Student: An exposed tryptophan sits among the loops of this site on bacterial peptide methionine sulfoxide reductase MsrB. How does a minibinder fit around it?

Target: MSNKSKEELKKELSPESYYVTQESGTERPFTGQYWDHVEDGIYTCICCGETLFKSETKFDAGCGWPSFYEAANNNKINELEDHSLSRVRTEIRCSKCDAHLGHVFTDGPQPTGLRYCVNSAALGFNKETSSS

Starting binder: GGSPAENEALARELRRKYPEDVEKALEYVRDKSDAEVERALEMWRNEIPPKEVRGYEAAIRRARQ

The two are predicted to dock like this:
């Protein structure tokens, strides 16, 4: 998948996914499809398909958004300062297509101490296809 | 911060504006310990506006009575 124009994304994405990824919006807690999602697999950028997180690093932070303690690949996530709330936060974006994903915090669990707090609306999911 | 009456008003406004969100939050915390609830509230202080956090807190504490 190549980077799509904003016009293409607006046609292809739900209004909420466009709002989150292209306008740096945040979904309401507990409303996204992945905060309580437990299937094994790979979480991808909904805009460009890049692999961003793996189910193995997902944990229940108890906050109402999908949370990961580690990215699938460090070079697929860009970090930026965000001053849009009363506290300074570290925004995370897809490095390939610049979609807004959410924020990363340092209050996460071992082994990394990190909590990538990601909007479900910015993610797609590819289920692990294993024989059983 | 805030008075009990103010916090209850914030909870009512939150439930009016985002009823499904609040209901899912209340369902999620139903079987959680007080310590787990406090951790969630602290994380929300980094994620959402302070008045909304107070609204969630008031709604959660009322429901857990």
């Amino acid at each position: 998948m190549s980077n799509k124009s904003k016009e293409e994304l607006k046609k292809e994405l739900s209004p909420e996914s466009y709002y989150v990824t292209q306008e740096s919006g945040t979904e309401r807690p507990f409303t996204g499809q992945y905060w309580d999602h437990v299937e094994d697999g790979i979480y991808t950028c909904i805009c460009c398909g890049e692999t961003l997180f793996k189910s193995e690093t997902k944990f229940d932070a108890g906050c109402g958004w999908p949370s990961f303690y580690e990215a699938a690949n460090n070079n697929k996530i860009n970090e930026l300062e965000d001053h849009s709330l009363s506290r300074v936060r570290t925004e995370i974006r897809c490095s390939k297509c610049d979609a807004h994903l959410g924020h990363v915090f340092t209050d996460g669990p071992q082994p990394t101490g990190l909590r990538y707090c990601v909007n479900s609306a910015a993610l797609g999911f590819n289920k692990e296809t294993s024989s059983s | 911060g805030g008075s009990p009456a103010e916090n209850e008003a914030l909870a009512r406004e939150l439930r009016r504006k985002y009823p499904e969100d609040v209901e899912k939050a209340l369902e999620y915390v139903r079987d959680k310990s007080d310590a787990e609830v406090e951790r969630a509230l602290e994380m929300w202080r980094n994620e959402i506006p302070p008045k909304e956090v107070r609204g969630y807190e008031a709604a959660i504490r009322r429901a857990r009575q």

Tutor: That is target W65, which meets the binder's third helix. All structures and binding effects here are computed, with no experiment behind them. Each step changes the best binder so far, called the parent, and is compared with it.

Student: What about R45M+Y56F? R45 grazes target R87, and Y56, in helix 4, rests on target P29.

Tutor: Predicted affinity is about the same, so the parent stays. M45 still grazes R87, while F56 loses steady contact at little apparent cost.

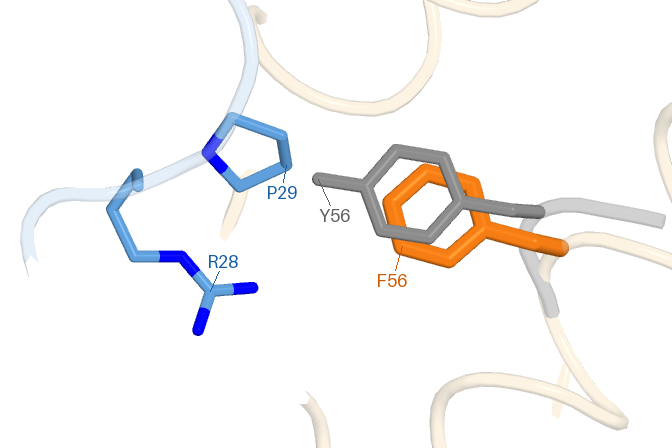
Y56F beside target R28 and P29, with the old side chain gray, the new one orange and target residues blue. Here and below, any dashes link polar atoms that lie close in one sampled model; only those that persist from model to model count as bonds in the text.

Student: And I48M? This loop isoleucine touches target W65.

Tutor: Predicted affinity increases, making this the parent. M48 touches both W65 and target P29, probably because its longer, flexible chain can span them.

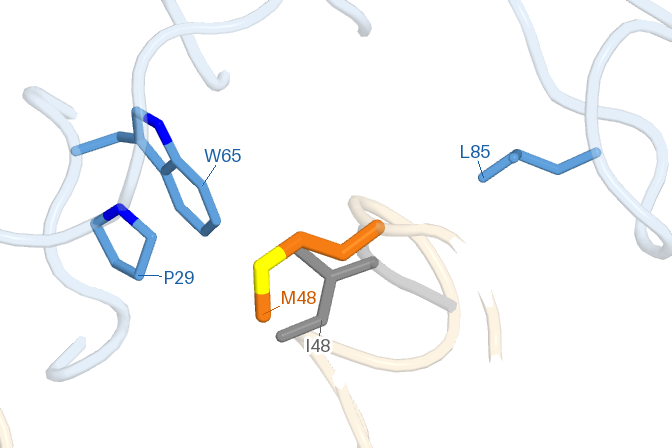
I48M near target P29, W65 and L85.

Student: What does Y56I do to the contact with target P29?

Tutor: Predicted affinity is far lower. I56 has no steady contact. Phenylalanine also lost that contact, so the ring may matter for another reason, perhaps supporting the binder's fold.

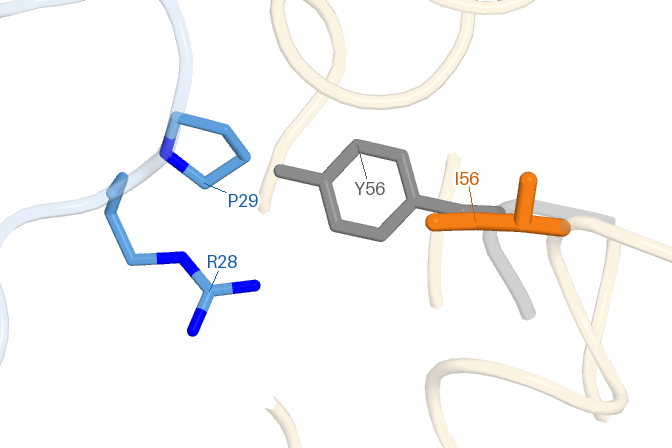
Y56I beside target R28 and P29.

Student: And R45I, where the helix 3 arginine brushes target R87?

Tutor: It is computed to be unfavorable. The I45 backbone hydrogen-bonds to R87, but binder E42 and N46 lose their contacts with that arginine, which may outweigh the gain.

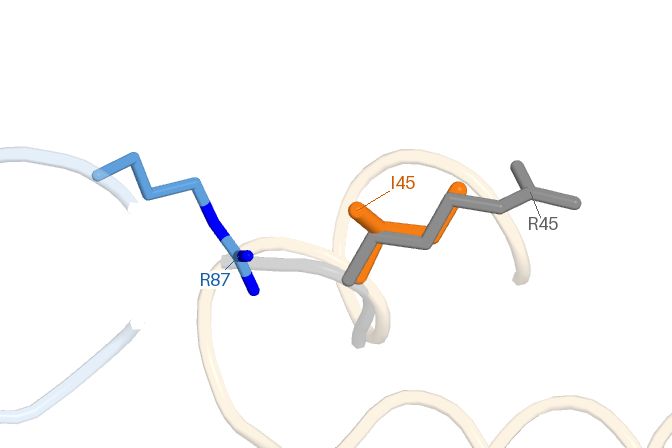
R45I beside target R87.

Student: D21, in helix 2, touches target T31 and forms a salt bridge with target R28. What about D21L?

Tutor: Predicted affinity decreases. Leucine touches both and adds target F30, but the extra packing apparently cannot replace the charge pair.

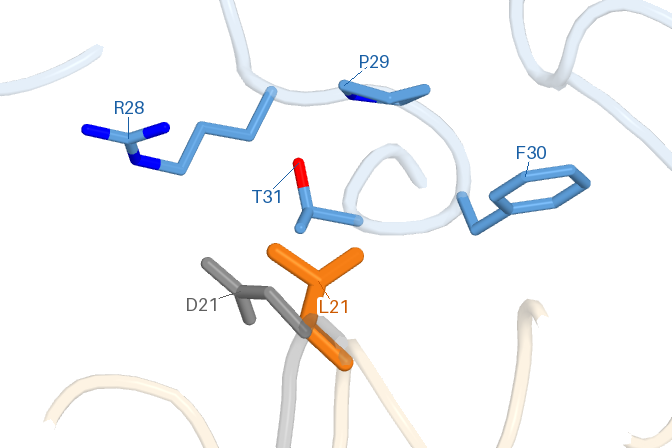
D21L among target R28, P29, F30 and T31.

Student: What about W44F+E47Q in helix 3? W44 touches target P29, F30, C63 and W65, hydrogen-bonding to the C63 backbone. E47 meets target W65, F105 and C117 and pairs with R115.

Tutor: Predicted affinity is higher, and both changes carry forward. F44 keeps P29, F30 and W65, and Q47 keeps its packing, though the hydrogen bond and salt bridge disappear. A smaller ring or a neutral amide may suit this largely nonpolar patch; their contributions cannot be separated here.

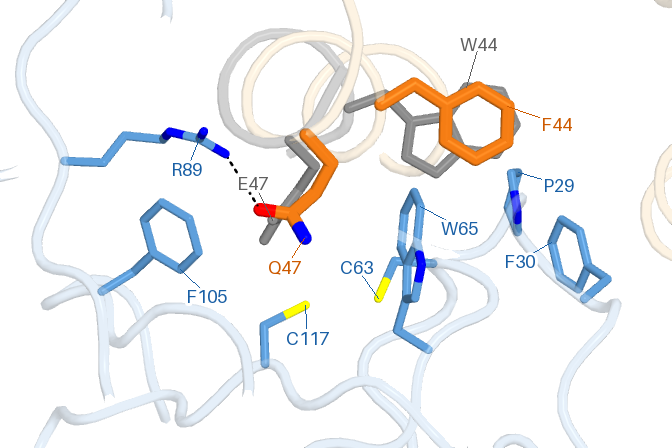
W44F+E47Q with target P29, F30, W65, F105 and C117.

Student: And K24V+Q47D? K24 lies against target F30, and Q47 against target W65, F105 and C117.

Tutor: Predicted affinity decreases sharply. The binder cannot be placed reliably, so no contacts explain why. A short, charged aspartate might fit poorly among those rings, but V24 could also be responsible.

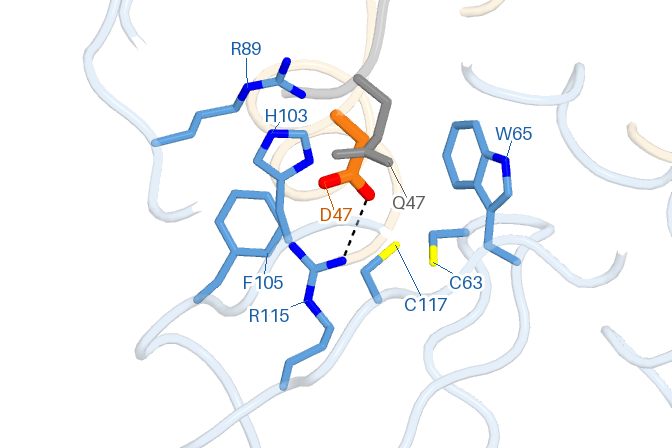
Q47D near target W65, F105 and C117.

Student: How about R15L+V29L+N46D? Neither R15 nor V29 has steady target contact. N46 touches target F105 and hydrogen-bonds to R87 and, through its backbone, R89.

Tutor: The combination is computed to be favorable and becomes the parent. D46 keeps F105 and R89 and forms salt bridges with target R87 and R115, despite target D107 nearby. L29 grazes target F30, and L15 has no steady contact. The bridges plausibly help, though no change is isolated.

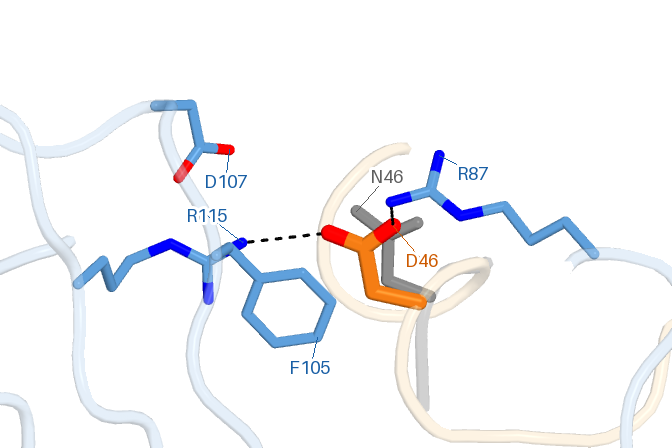
N46D among target R87, F105, D107 and R115.

Student: What follows from D21E+M43V+P49Q? D21 pairs with target R28, M43 lies against target A61, C63 and R115, and P49 skims target L85.

Tutor: Predicted affinity is much lower. E21 keeps the bridge and Q49 still skims L85, while V43 trades A61 for target W65. Losing methionine's reach or proline's rigidity may hurt.

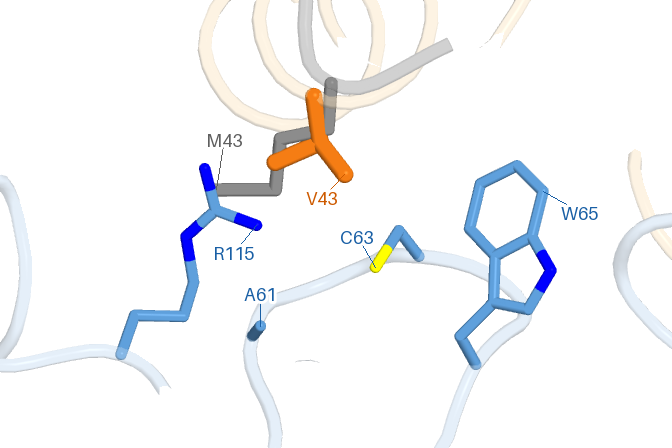
M43V with target A61, C63, W65 and R115.

Student: And Y28F+M43I+Q47K? Y28 touches target F30, W35 and G62, and M43 sits as before. Q47 meets target W65 and C117 and now hydrogen-bonds to R89.

Tutor: This step is computed to be strongly unfavorable. F28 and I43 keep their predecessors' partners, while K47 bonds to the C117 backbone instead of R89. Positive charge near the target's arginines may contribute.

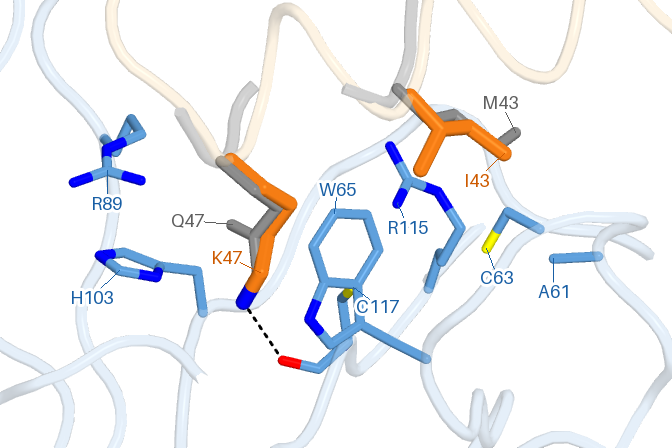
M43I+Q47K near target A61, W65, R89, R115 and C117.

Student: What about K24S+Y28W+Y56W? K24 touches target F30 and T31, Y28 target F30, W35 and G62, and Y56 target P29.

Tutor: Predicted affinity decreases greatly. Both tryptophans retain those partners, but S24 hardly reaches F30. Lost lysine packing or the bulkier rings could be responsible.

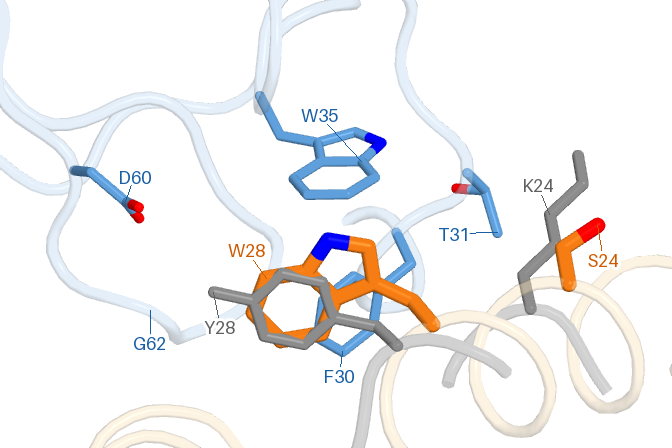
K24S+Y28W beside target F30, T31, W35 and G62.

Student: And D46Y+Y56N? D46 bridges target R87 and R115, while Y56 rests on target P29.

Tutor: Predicted affinity is far lower, and no dependable binding arrangement emerges. Removing both the acid and the ring at 56 is a possible cause, without contacts to confirm it.

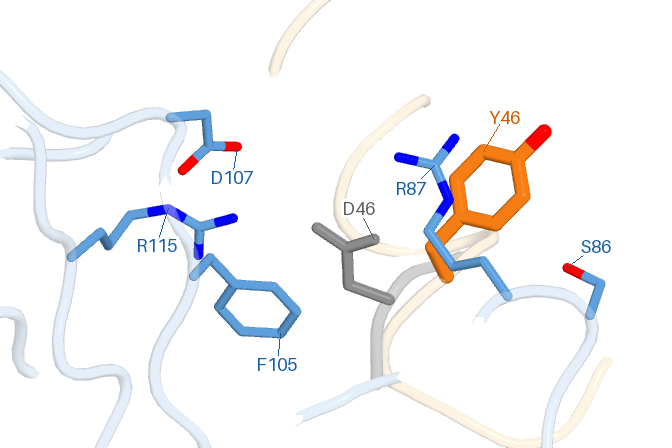
D46Y near target R87, F105, D107 and R115.

Student: What does Y28F do alone, against target F30, W35 and G62?

Tutor: It is computed to be unfavorable. Phenylalanine keeps the same neighbors, so the hydroxyl seems useful in a way the contacts don't explain.

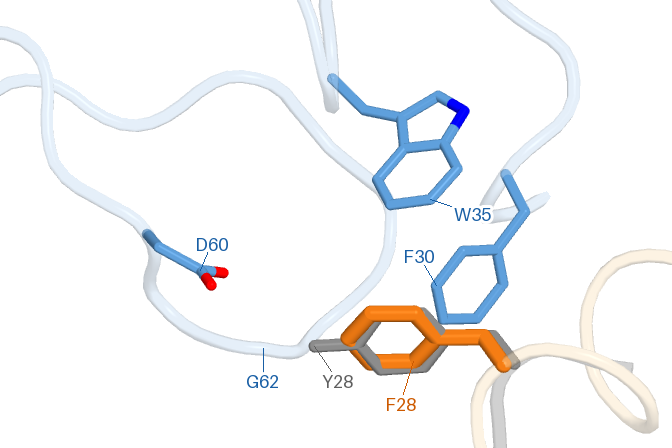
Y28F with target F30, W35, D60 and G62.

Student: And D46E, lengthening the acid between target R87 and R115?

Tutor: Predicted affinity is essentially unchanged, and the parent keeps D46. E46 pairs only with R115, but binder E42 picks up R87, perhaps compensating.

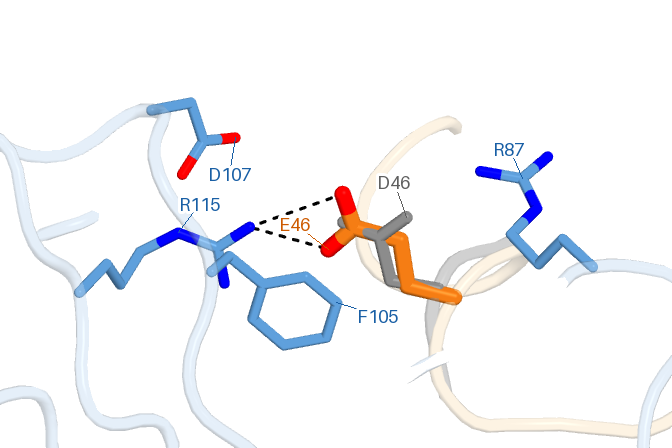
D46E among target R87, F105, D107 and R115.

Student: How about F44Y+D46Q+Y56I? F44 nestles against target P29, F30 and W65, D46 bridges the arginines, and Y56 touches P29.

Tutor: Together they are computed to be highly unfavorable. Y44 touches only target C63 and W65, Q46 replaces the salt bridges with hydrogen bonds to target D107 and R115, and I56 loses contact. Y56I was very costly alone, so it may explain much of this.

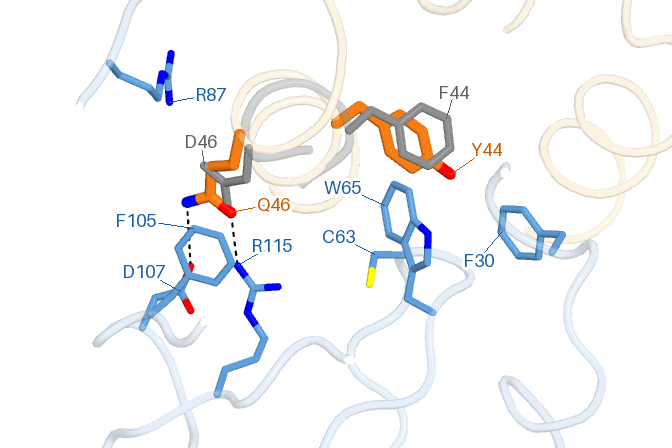
F44Y+D46Q with target F30, C63, W65, D107 and R115.

Student: And D46R+E52Q? D46 pairs with target R87 and R115, while E52 only brushes target R28.

Tutor: Predicted affinity decreases steeply. Q52 still brushes R28. R46 pairs with target D107 but sits near both arginines, where repulsion probably dominates.

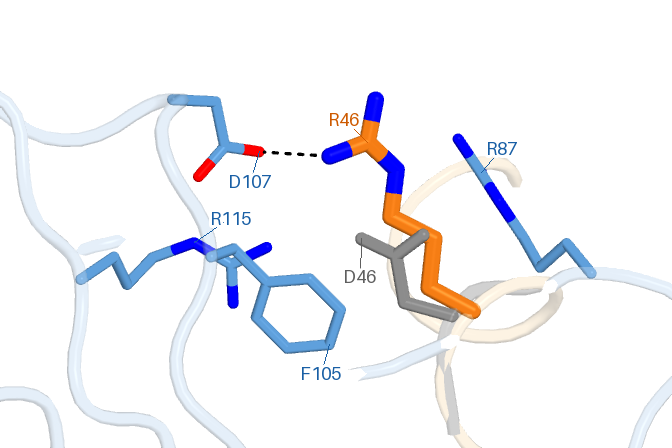
D46R among target R87, F105, D107 and R115.

Student: What about A25L+M43Q+P49I? A25 touches target F30, M43 target A61, C63 and R115, and P49 just reaches target L85.

Tutor: Predicted affinity is much lower. Q43 hydrogen-bonds to the A61 backbone, and L25 and I49 keep the old partners. However, binder K24 and D21 lose packing against target F30 and R28, respectively. Leucine may crowd helix 2, though either other change could matter.

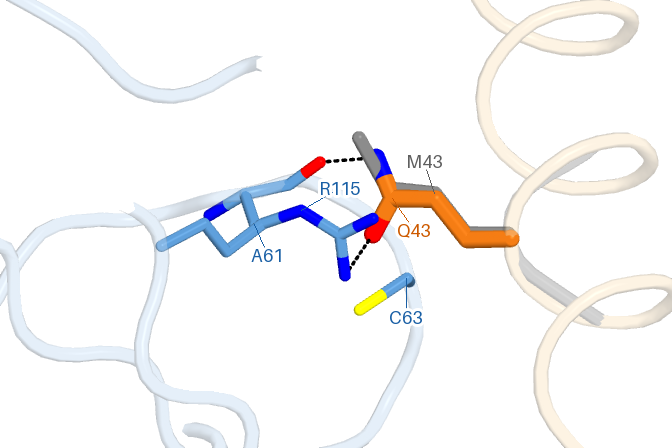
M43Q beside target A61, C63 and R115.

Student: And R30K+F44W+M48L? Binder R30 has no steady target contact, F44 meets target P29, F30 and W65, and M48 now touches only P29.

Tutor: The set is computed to be very unfavorable. W44 regains its bond to the target C63 backbone, L48 touches W65, and K30 stays uninvolved. Neither 44 nor 48 now covers P29, and binder D46 loses its bridge to target R115, both plausible costs.

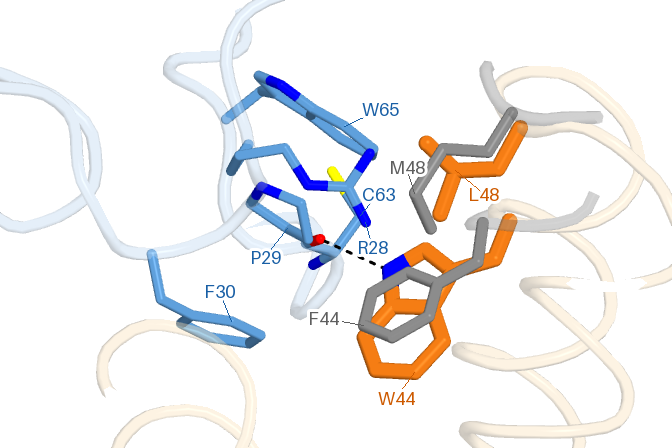
F44W+M48L near target P29, F30, C63 and W65.

Student: What about L14Y+D46L+E52L? L14 lacks steady target contact, D46 bridges target R87 and R115, and E52 grazes target R28.

Tutor: Predicted affinity is lower. L46 lies against target R87 and F105, L52 against R28, and Y14 finds no steady partner. Nonpolar packing probably fails to repay the lost salt bridges.

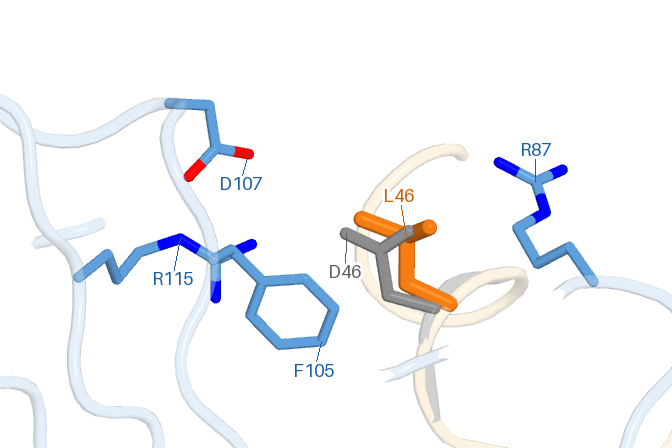
D46L among target R87, F105, D107 and R115.

Student: Which design is best overall?

Tutor: The one carrying R15L+V29L+W44F+N46D+E47Q+I48M. Its predicted affinity is far higher than the starting binder's, and its interface is modelled with confidence.

Final binder: GGSPAENEALARELLRKYPEDVEKALEYLRDKSDAEVERALEMFRDQMPPKEVRGYEAAIRRARQ

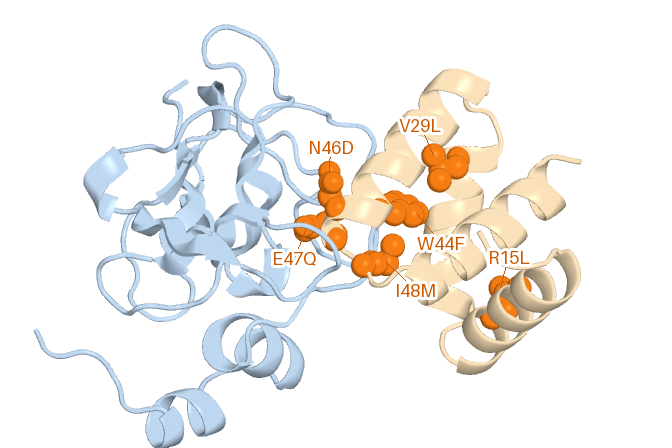
The final complex, with the target pale blue, the binder pale orange and side chains that differ from the start as orange spheres.

Student: So what does this target want from a binder?

Tutor: The predictions favor a nonpolar center: binder F44 against target P29, F30 and W65, flexible M48 reaching P29, and neutral Q47 beside target W65 and C117. M43 covers target A61 and C63, although its replacements all came with other changes.

Around that center, they favor acids facing target arginines: D21 at R28, and aspartate or glutamate at 46 near R87 and R115. They also favor tyrosine at binder 28, against target F30 and W35, and a tyrosine or phenylalanine ring at binder 56.

They argue against leucine at 21, phenylalanine at 28 and isoleucine at 45 or 56. Less certainly, because the changes came in groups, they discourage removing the acid at 46, putting aspartate or lysine at 47, and shortening K24.